# Reshaping an antibody interface against a TfoX domain

The starting design is an antibody Fv that sits across the helices and neighboring loops of a bacterial TfoX N-terminal domain-containing protein. Every structure and binding effect here is a model prediction, not an experimental finding.

Target: MAPKHDGFRDFVLDQLNGLPGLTHRAMFGGYGLYCGRVFFGIIHKGRLYFKTNAATAPRYREREMKRFRPNAKQTLNTYYEVPVDVLEDAGELTIWAQQASNL

Starting design: VH: DVQLQESGPSLVKPSQTLSLTCSVTGDSKSKAYWSWIRKFPGNRLEYMGFVTYNGRTNYNPSLKSRISITRDTSKNQYYLDLNSVTTEDTATYYCANALFAYWGQGTLVTVSA VL: DIVLTQSPATLSVTPGNSVSLSCRASQSVYGFLHWYQQKSHESPRLLIKYATSLESGIPSRFSGSGSGTDFTLSINSVETEDFGMYFCQQAQTKNFTFGGGTKLEIK

This is the structural model for those sequences.
Amino acid sequence: MAPKHDGFRDFVLDQLNGLPGLTHRAMFGGYGLYCGRVFFGIIHKGRLYFKTNAATAPRYREREMKRFRPNAKQTLNTYYEVPVDVLEDAGELTIWAQQASNL
Amino acid sequence: DVQLQESGPSLVKPSQTLSLTCSVTGDSKSKAYWSWIRKFPGNRLEYMGFVTYNGRTNYNPSLKSRISITRDTSKNQYYLDLNSVTTEDTATYYCANALFAYWGQGTLVTVSA
Amino acid sequence: DIVLTQSPATLSVTPGNSVSLSCRASQSVYGFLHWYQQKSHESPRLLIKYATSLESGIPSRFSGSGSGTDFTLSINSVETEDFGMYFCQQAQTKNFTFGGGTKLEIK
Repeated sequence: MAPKHDGFRDFVLDQLNGLPGLTHRAMFGGYGLYCGRVFFGIIHKGRLYFKTNAATAPRYREREMKRFRPNAKQTLNTYYEVPVDVLEDAGELTIWAQQASNL
Repeated sequence: DVQLQESGPSLVKPSQTLSLTCSVTGDSKSKAYWSWIRKFPGNRLEYMGFVTYNGRTNYNPSLKSRISITRDTSKNQYYLDLNSVTTEDTATYYCANALFAYWGQGTLVTVSA
Repeated sequence: DIVLTQSPATLSVTPGNSVSLSCRASQSVYGFLHWYQQKSHESPRLLIKYATSLESGIPSRFSGSGSGTDFTLSINSVETEDFGMYFCQQAQTKNFTFGGGTKLEIK
């Protein structure tokens, strides 16, 4: 059963509260993040992942961020973990989220 | 569609505060921040700063404590205050949305004695 | 701050010919480089986002390439409406910066 209160989710949502149209929905045993109708992020097991494309993924890979794996057999190739220094800076995190939602 | 319109004085005296308003209409759901950019004589563009929907700001370090960007979300208006202006602040001032996909038409502000 | 150097400063071209405009960054911006056009008495218009992605409504004669520090905007078969200023802008950091611009003018 997914917990009704998730401290990490609440932290992420607070960091991103300047992003109008942000919603979240349960998925993968965590949460999917949407900006309007655009799925751009994933919260799973205390980690945050953002959608990338060929132009934006290298910024994550250079910091050795891993792709999202919902289980041992699946990898979502376009979702990379957000570096902790970005996660902890609400201004930077908001920019990265906006970029991920407008690829 | 998003439309932006700058308004404010076209002439400001040195040492005064330059104050401008950006009025935003249309779909604003995809915008995390609203920015001010200025274009100097000679075509140099300078990012000035942004404010988020909930009022968080980031400012260009070159403007340090002279700049203030605020908002009134009930009016969909965003404000620029630039203190202690000099003739070097003469520029065309633009507001723009996140990712700079939408720009206002710009307003020329001349700083002159 | 990340400095963007655009070259050439001015480029004269006869309509129908093709051109390439350069933008070089002082440090890697990965793919976070955007291109804008500004015609006389108009506001900037986004042409290319993320180095290579053509913005909706922009003619296909415009294209972008590059990553890291070296970027190119290409215009195949320049048309008379293409004359004006072209700026690059990095979005790798929250302190966004613009290049000094390239003026595209009729030869």

Binder residues carry H: or L: for the heavy or light chain, and target residues have no prefix. Numbering is sequential along each chain.

On the heavy side, H:Y53, H:N54 and H:R56 meet the target between D14 and P20, while H:L99 rests against Q98 and N102. H:Y33, H:F50 and L:F96 gather around I95. The light-chain rings L:Y30, L:F32 and L:Y50 cover a surface that includes T56, R59 and Q99, and L:K94 forms a salt bridge with D89.

## Round 1: H:Y53T + H:N58L

H:Y53 lies against P20, while H:N58 has no steady partner. The model suggests that these mutations leave affinity higher than before, and the variant becomes the current lead.

H:T53 only grazes G18, and H:L58 brushes I95. A smaller residue may fit the target loop better, but such faint contacts do not clearly explain the gain.

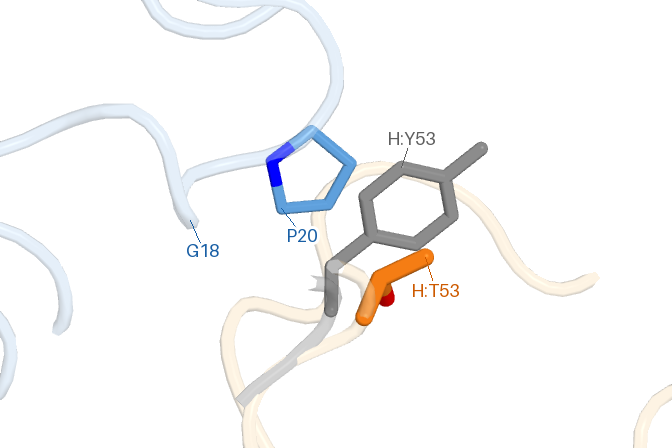
H:Y53T beside G18 and P20, with the old side chain gray, the new one orange and target residues blue. Throughout, dashed lines are the polar contacts of just the one model drawn; some don't hold up in repeat predictions, and the text doesn't count them.

## Round 2: L:G31M + L:F32T

L:G31 makes a backbone-to-backbone hydrogen bond with A55, and L:F32 contacts T56, R59 and Q99. When modeled, this pair appears to impair binding severely.

No reliable pose emerges. Threonine probably cannot cover the surface that the ring does, and replacing glycine may also constrain the loop.

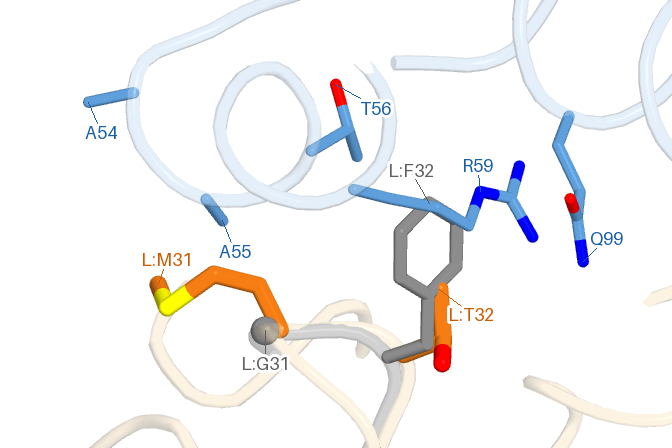
L:G31M + L:F32T laid onto the lead's pose, near A55, T56, R59 and Q99.

## Round 3: L:Y30L + L:F32G

L:Y30 lies along P58, R59 and E62, sharing R59 with L:F32. Introduce leucine and glycine here, and what you get is a steep decline in predicted binding.

The model cannot place this variant with confidence. Removing both rings likely strips away much of the packing around R59.

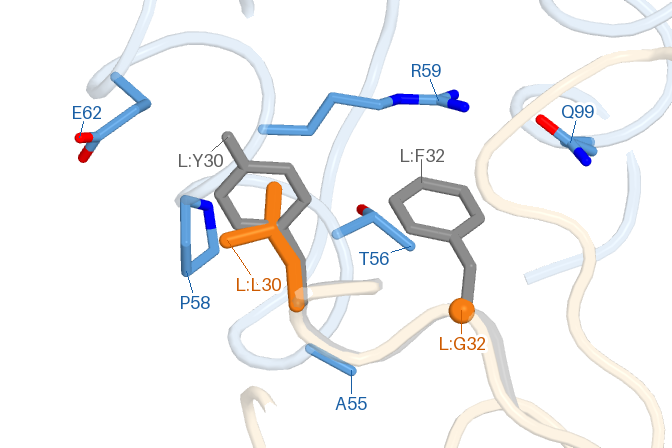
L:Y30L + L:F32G laid onto the lead's pose, near P58, R59, E62 and Q99.

## Round 4: H:K29I + H:K31N + H:F100L

Of these three, only H:K31 reaches the target, skimming P20 and Q98. Predicted binding deteriorates versus the current lead.

H:N31 still grazes P20, and the other two stay out of contact. Packing by H:N54 on G18 and by L:Q92 on R59 is lost, so the cost may be indirect, through loop shape.

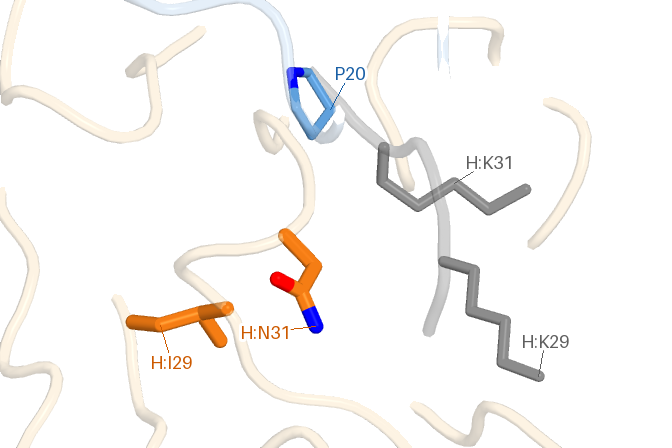
H:K29I + H:K31N with P20, the lead laid onto the new pose.

## Round 5: H:A32L + L:Y50N

H:A32 nestles against L19 and Q98, and its backbone hydrogen-bonds to Q98. L:Y50 contacts T56 and L103 and bonds to the Q99 backbone. The model suggests that these mutations leave affinity far lower.

H:L32 makes only glancing contact with P20 and Q98, as L:N50 does with N102. Leucine may be too bulky for its spot, and asparagine too short to replace tyrosine.

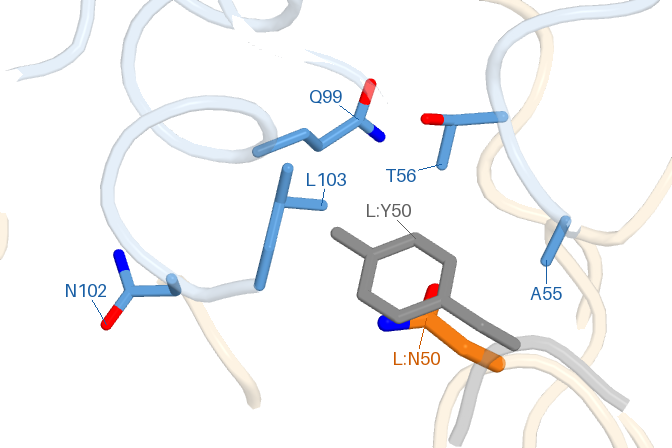
L:Y50N with T56, Q99, N102 and L103.

## Round 6: H:K31R + H:Y33R + H:R56G

H:K31 skims P20 and Q98, and H:Y33 covers T94 and I95. H:R56 rests on A90 and hydrogen-bonds to N17 and the D14 backbone. Modeled together, the mutations appear to weaken binding greatly.

There is no trustworthy pose to inspect. A charge beside hydrophobic I95 and the loss of the side chain over A90 are both plausible costs.

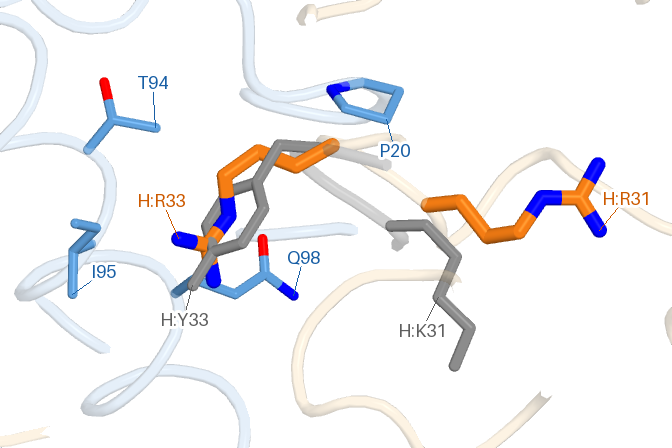
H:K31R + H:Y33R with P20, T94, I95 and Q98.

## Round 7: H:T52Y + H:N54S

Both original residues touch G18, and H:N54 also hydrogen-bonds to N17. Make these swaps and you get a large drop in predicted binding.

H:Y52 reaches G18 and T94, but H:S54 loses the hydrogen bond and only brushes N17 and G18. The new ring may crowd this closely fitted loop.

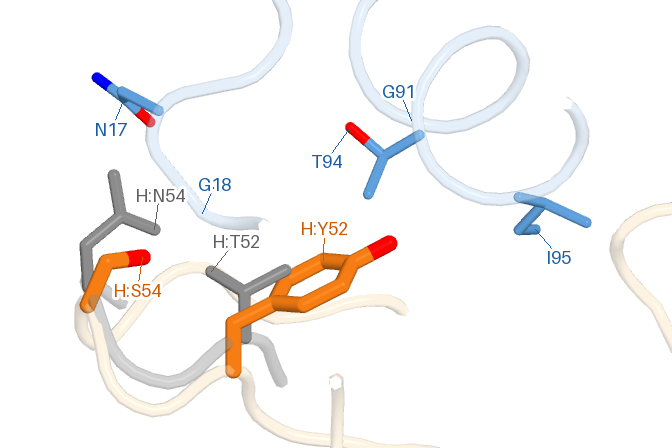
H:T52Y + H:N54S with N17, G18 and T94.

## Round 8: H:K31Q + H:R56K + L:F96Y

H:K31 sits loosely by P20 and Q98, H:R56 engages D14, N17 and A90, and L:F96 presses on I95. Computed binding falls far below that of the current lead.

H:Q31 stays peripheral, and H:K56 keeps N17 and A90 but loses D14. L:Y96 merely grazes I95 and Q99, hinting that even an added hydroxyl disturbs this packing.

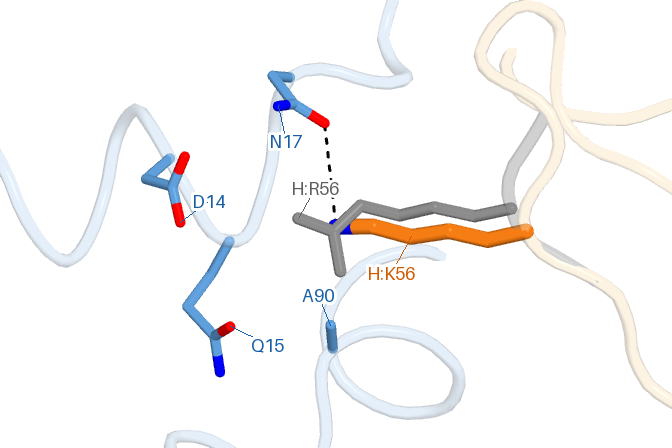
H:R56K with D14, Q15, N17 and A90.

## Round 9: H:L99V + L:G31M + L:Y50G

H:L99 contacts Q98 and N102, L:G31 bonds to A55, and L:Y50 spans T56, Q99 and L103. The model puts affinity much lower after these mutations.

L:M31 touches A55 without the backbone bond, H:V99 scarcely reaches its partners, and L:G50 has none. Shortening two contact residues probably leaves gaps.

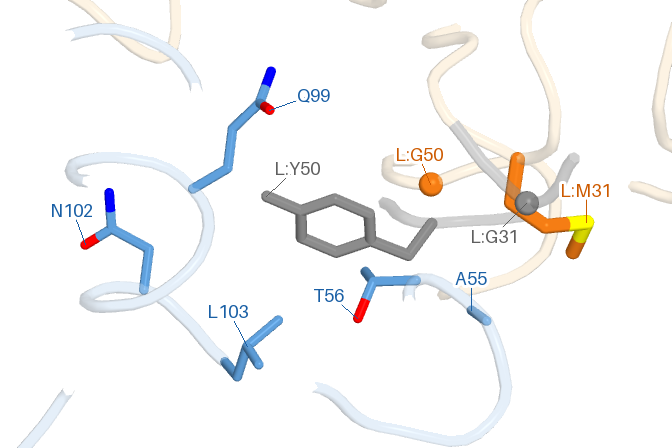
L:G31M + L:Y50G with A55, T56, Q99 and L103.

## Round 10: H:Y33L + H:N54D

H:Y33 lies over T94 and I95, while H:N54 engages N17 and G18. In the model, this pair appears to enhance binding, and both mutations enter the current lead.

H:L33 contacts I95 and Q98, H:D54 preserves asparagine's contacts, and H:R56 gains a bond to the Q15 backbone. Leucine may fit the helix surface better, though neither mutation is tested alone.

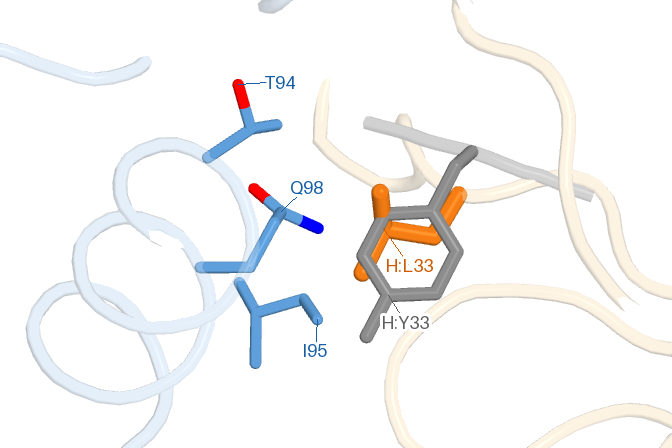
H:Y33L with T94, I95 and Q98.

## Round 11: H:L99N + L:A91S

H:L99 now rests on N102, and the L:A91 backbone hydrogen-bonds to Q99. Introduce these two polar residues and the prediction is a sharp decline in binding.

The pose is too uncertain to read. Either side chain might pay for shedding water without finding a hydrogen-bond partner.

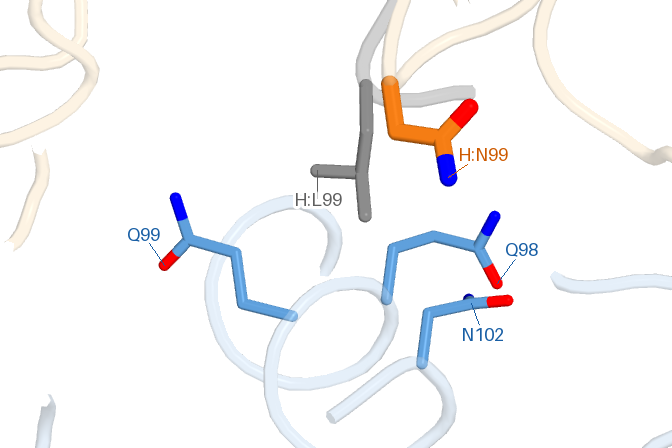
H:L99N laid onto the lead's pose, near Q98, Q99 and N102.

## Round 12: H:F50Y + L:F96N

Both phenylalanines contact I95, and H:F50 also meets G91. Predicted binding deteriorates badly versus the current lead.

H:Y50 keeps I95 but loses G91, while L:N96 disengages. Thinner hydrophobic cover around I95 is a likely cause.

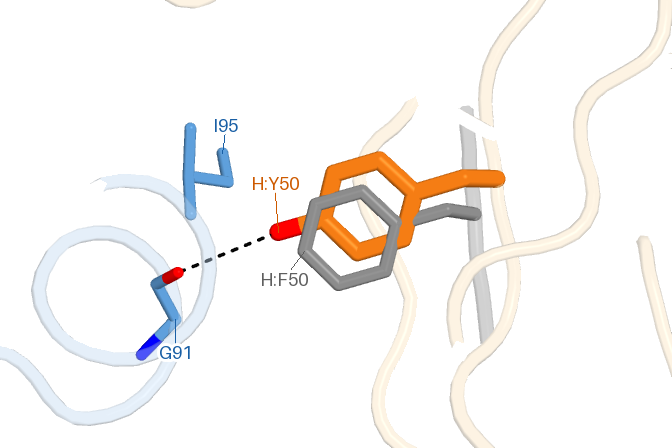
H:F50Y with G91 and I95.

## Round 13: H:D54N + H:R56M + H:A98L

H:D54 engages N17 and G18. H:R56 touches A90 and bonds to the D14 and Q15 backbones, while H:A98 has no steady contact. The model suggests that this trio leaves affinity higher, making it the current lead.

H:M56 lies on A90 and G91, H:L98 reaches I95 and Q98, and H:L33 picks up P20. The restored H:N54 contacts only G18. Added nonpolar packing seems to outweigh the lost hydrogen bonds, although the credit cannot be divided.

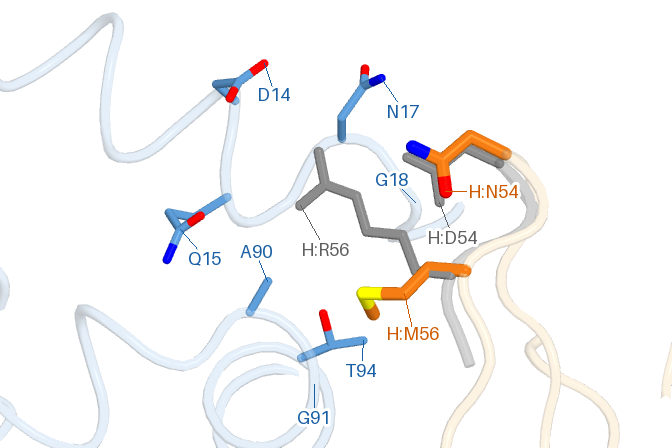
H:D54N + H:R56M with D14, Q15, N17, G18, A90 and G91.

## Round 14: L:F32A + L:A91S

L:F32 covers T56, R59 and Q99, and the L:A91 backbone bonds to Q99. Once modeled, the pair appears to impair binding heavily.

L:A32 just grazes Q99, and L:S91 brushes I95. Neither L:S91 nor L:Y50 bonds to Q99, suggesting that the whole arrangement around this glutamine loosens.

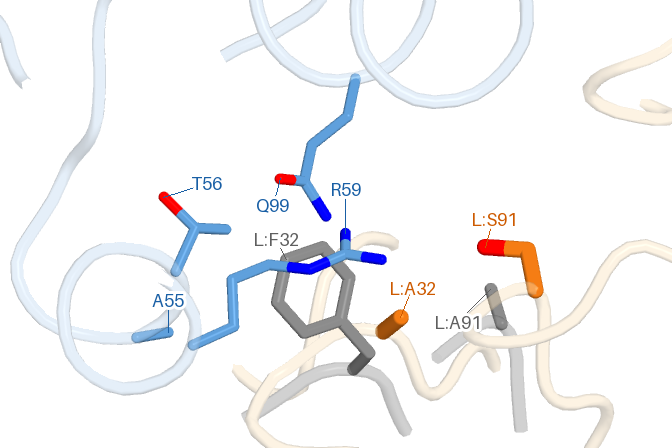
L:F32A + L:A91S with T56, R59 and Q99.

## Round 15: H:L99Y + L:F96L

H:L99 sits against Q98 and N102, and L:F96 against I95. Put in tyrosine and leucine, and you get a decline in expected binding.

H:Y99 retains both partners, but L:L96 no longer holds I95. That loss is the more visible explanation, though H:L33 also slips off Q98.

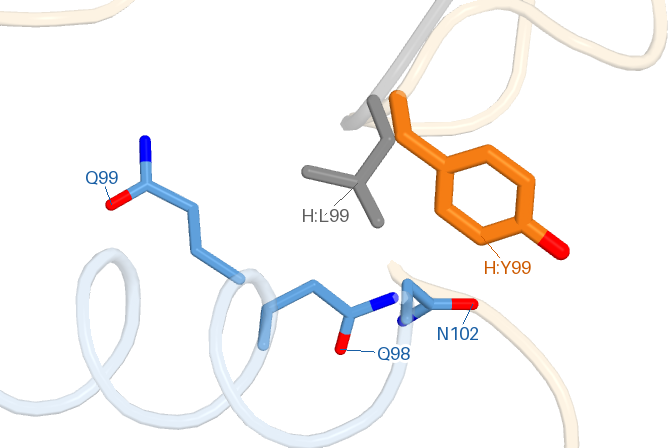
H:L99Y with Q98, Q99 and N102.

## Round 16: H:M56K + H:L58M + L:F32D

H:M56 covers A90 and G91, H:L58 skims G91 and I95, and L:F32 spans T56, R59 and Q99. Modeled binding drops steeply versus the current lead.

L:D32 forms salt bridges with R59 and R63, H:K56 bonds to N17 and the D14 backbone, and H:M58 meets G91. However, H:L98 loses Q98, and H:L99 loses Q98 and N102. The new polar contacts apparently cannot repay the lost packing.

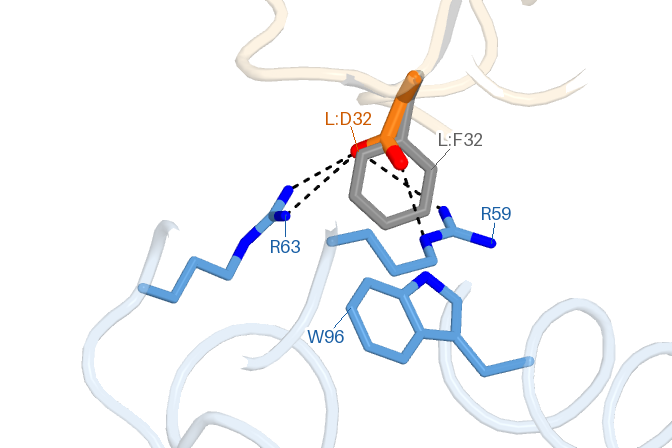
L:F32D with R59, R63 and W96, the lead laid onto the new pose.

## Round 17: H:N54I + H:L99N

H:N54 touches G18, while H:L99 contacts Q98 and N102. The model suggests that these mutations leave affinity far lower than before.

The binder shifts on the target, leaving H:I54 without a partner and H:N99 faintly touching E88. As in round 11, asparagine may be a poor substitute for leucine's nonpolar bulk.

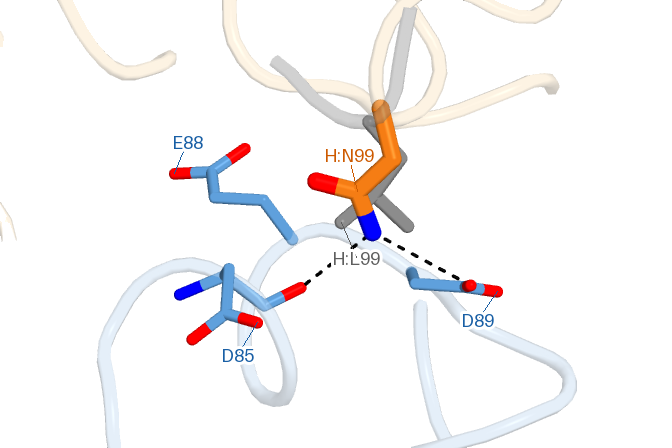
H:L99N with D85, E88 and D89, the lead laid onto the new pose.

## The final design: H:Y33L + H:Y53T + H:R56M + H:N58L + H:A98L

The best design is the lead from round 13, built on rounds 1 and 10. It has a confidently modeled interface and is predicted to bind far better than the start, with its light chain unchanged.

Final design: VH: DVQLQESGPSLVKPSQTLSLTCSVTGDSKSKALWSWIRKFPGNRLEYMGFVTTNGMTLYNPSLKSRISITRDTSKNQYYLDLNSVTTEDTATYYCANLLFAYWGQGTLVTVSA VL: DIVLTQSPATLSVTPGNSVSLSCRASQSVYGFLHWYQQKSHESPRLLIKYATSLESGIPSRFSGSGSGTDFTLSINSVETEDFGMYFCQQAQTKNFTFGGGTKLEIK

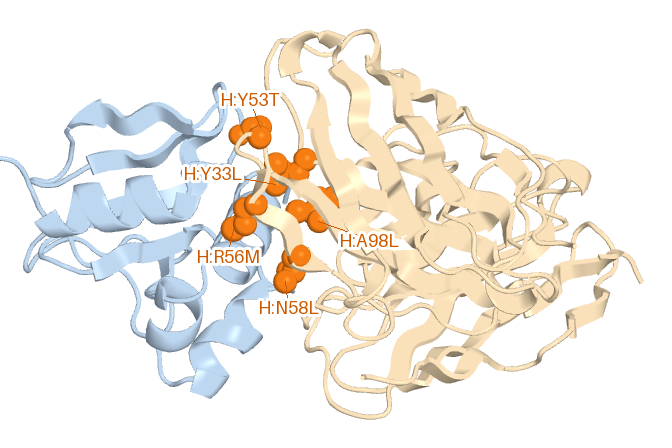
The whole final complex, with the target pale blue, the binder pale orange and side chains that differ from the start as orange spheres.

## What this target wants

Since mutations always come in groups, preferences at single positions are inferences. On the heavy chain, the predictions favor aliphatic packing: leucines at H:33, H:98 and H:99 along the helix bearing I95, Q98 and N102, and methionine at H:56 over A90 and G91. Near G18 and P20 they favor compact residues, namely H:A32, H:T52, H:T53 and asparagine or aspartate at H:54.

They also favor keeping the rings of L:Y30, L:F32 and L:Y50 over T56, R59 and Q99, and of H:F50 and L:F96 around I95. Small L:G31 and L:A91 supply backbone hydrogen bonds.

The changes to avoid, by these predictions, are removing those rings, enlarging the compact positions, and trading nonpolar packing for charged or small polar side chains, even when a salt bridge is on offer.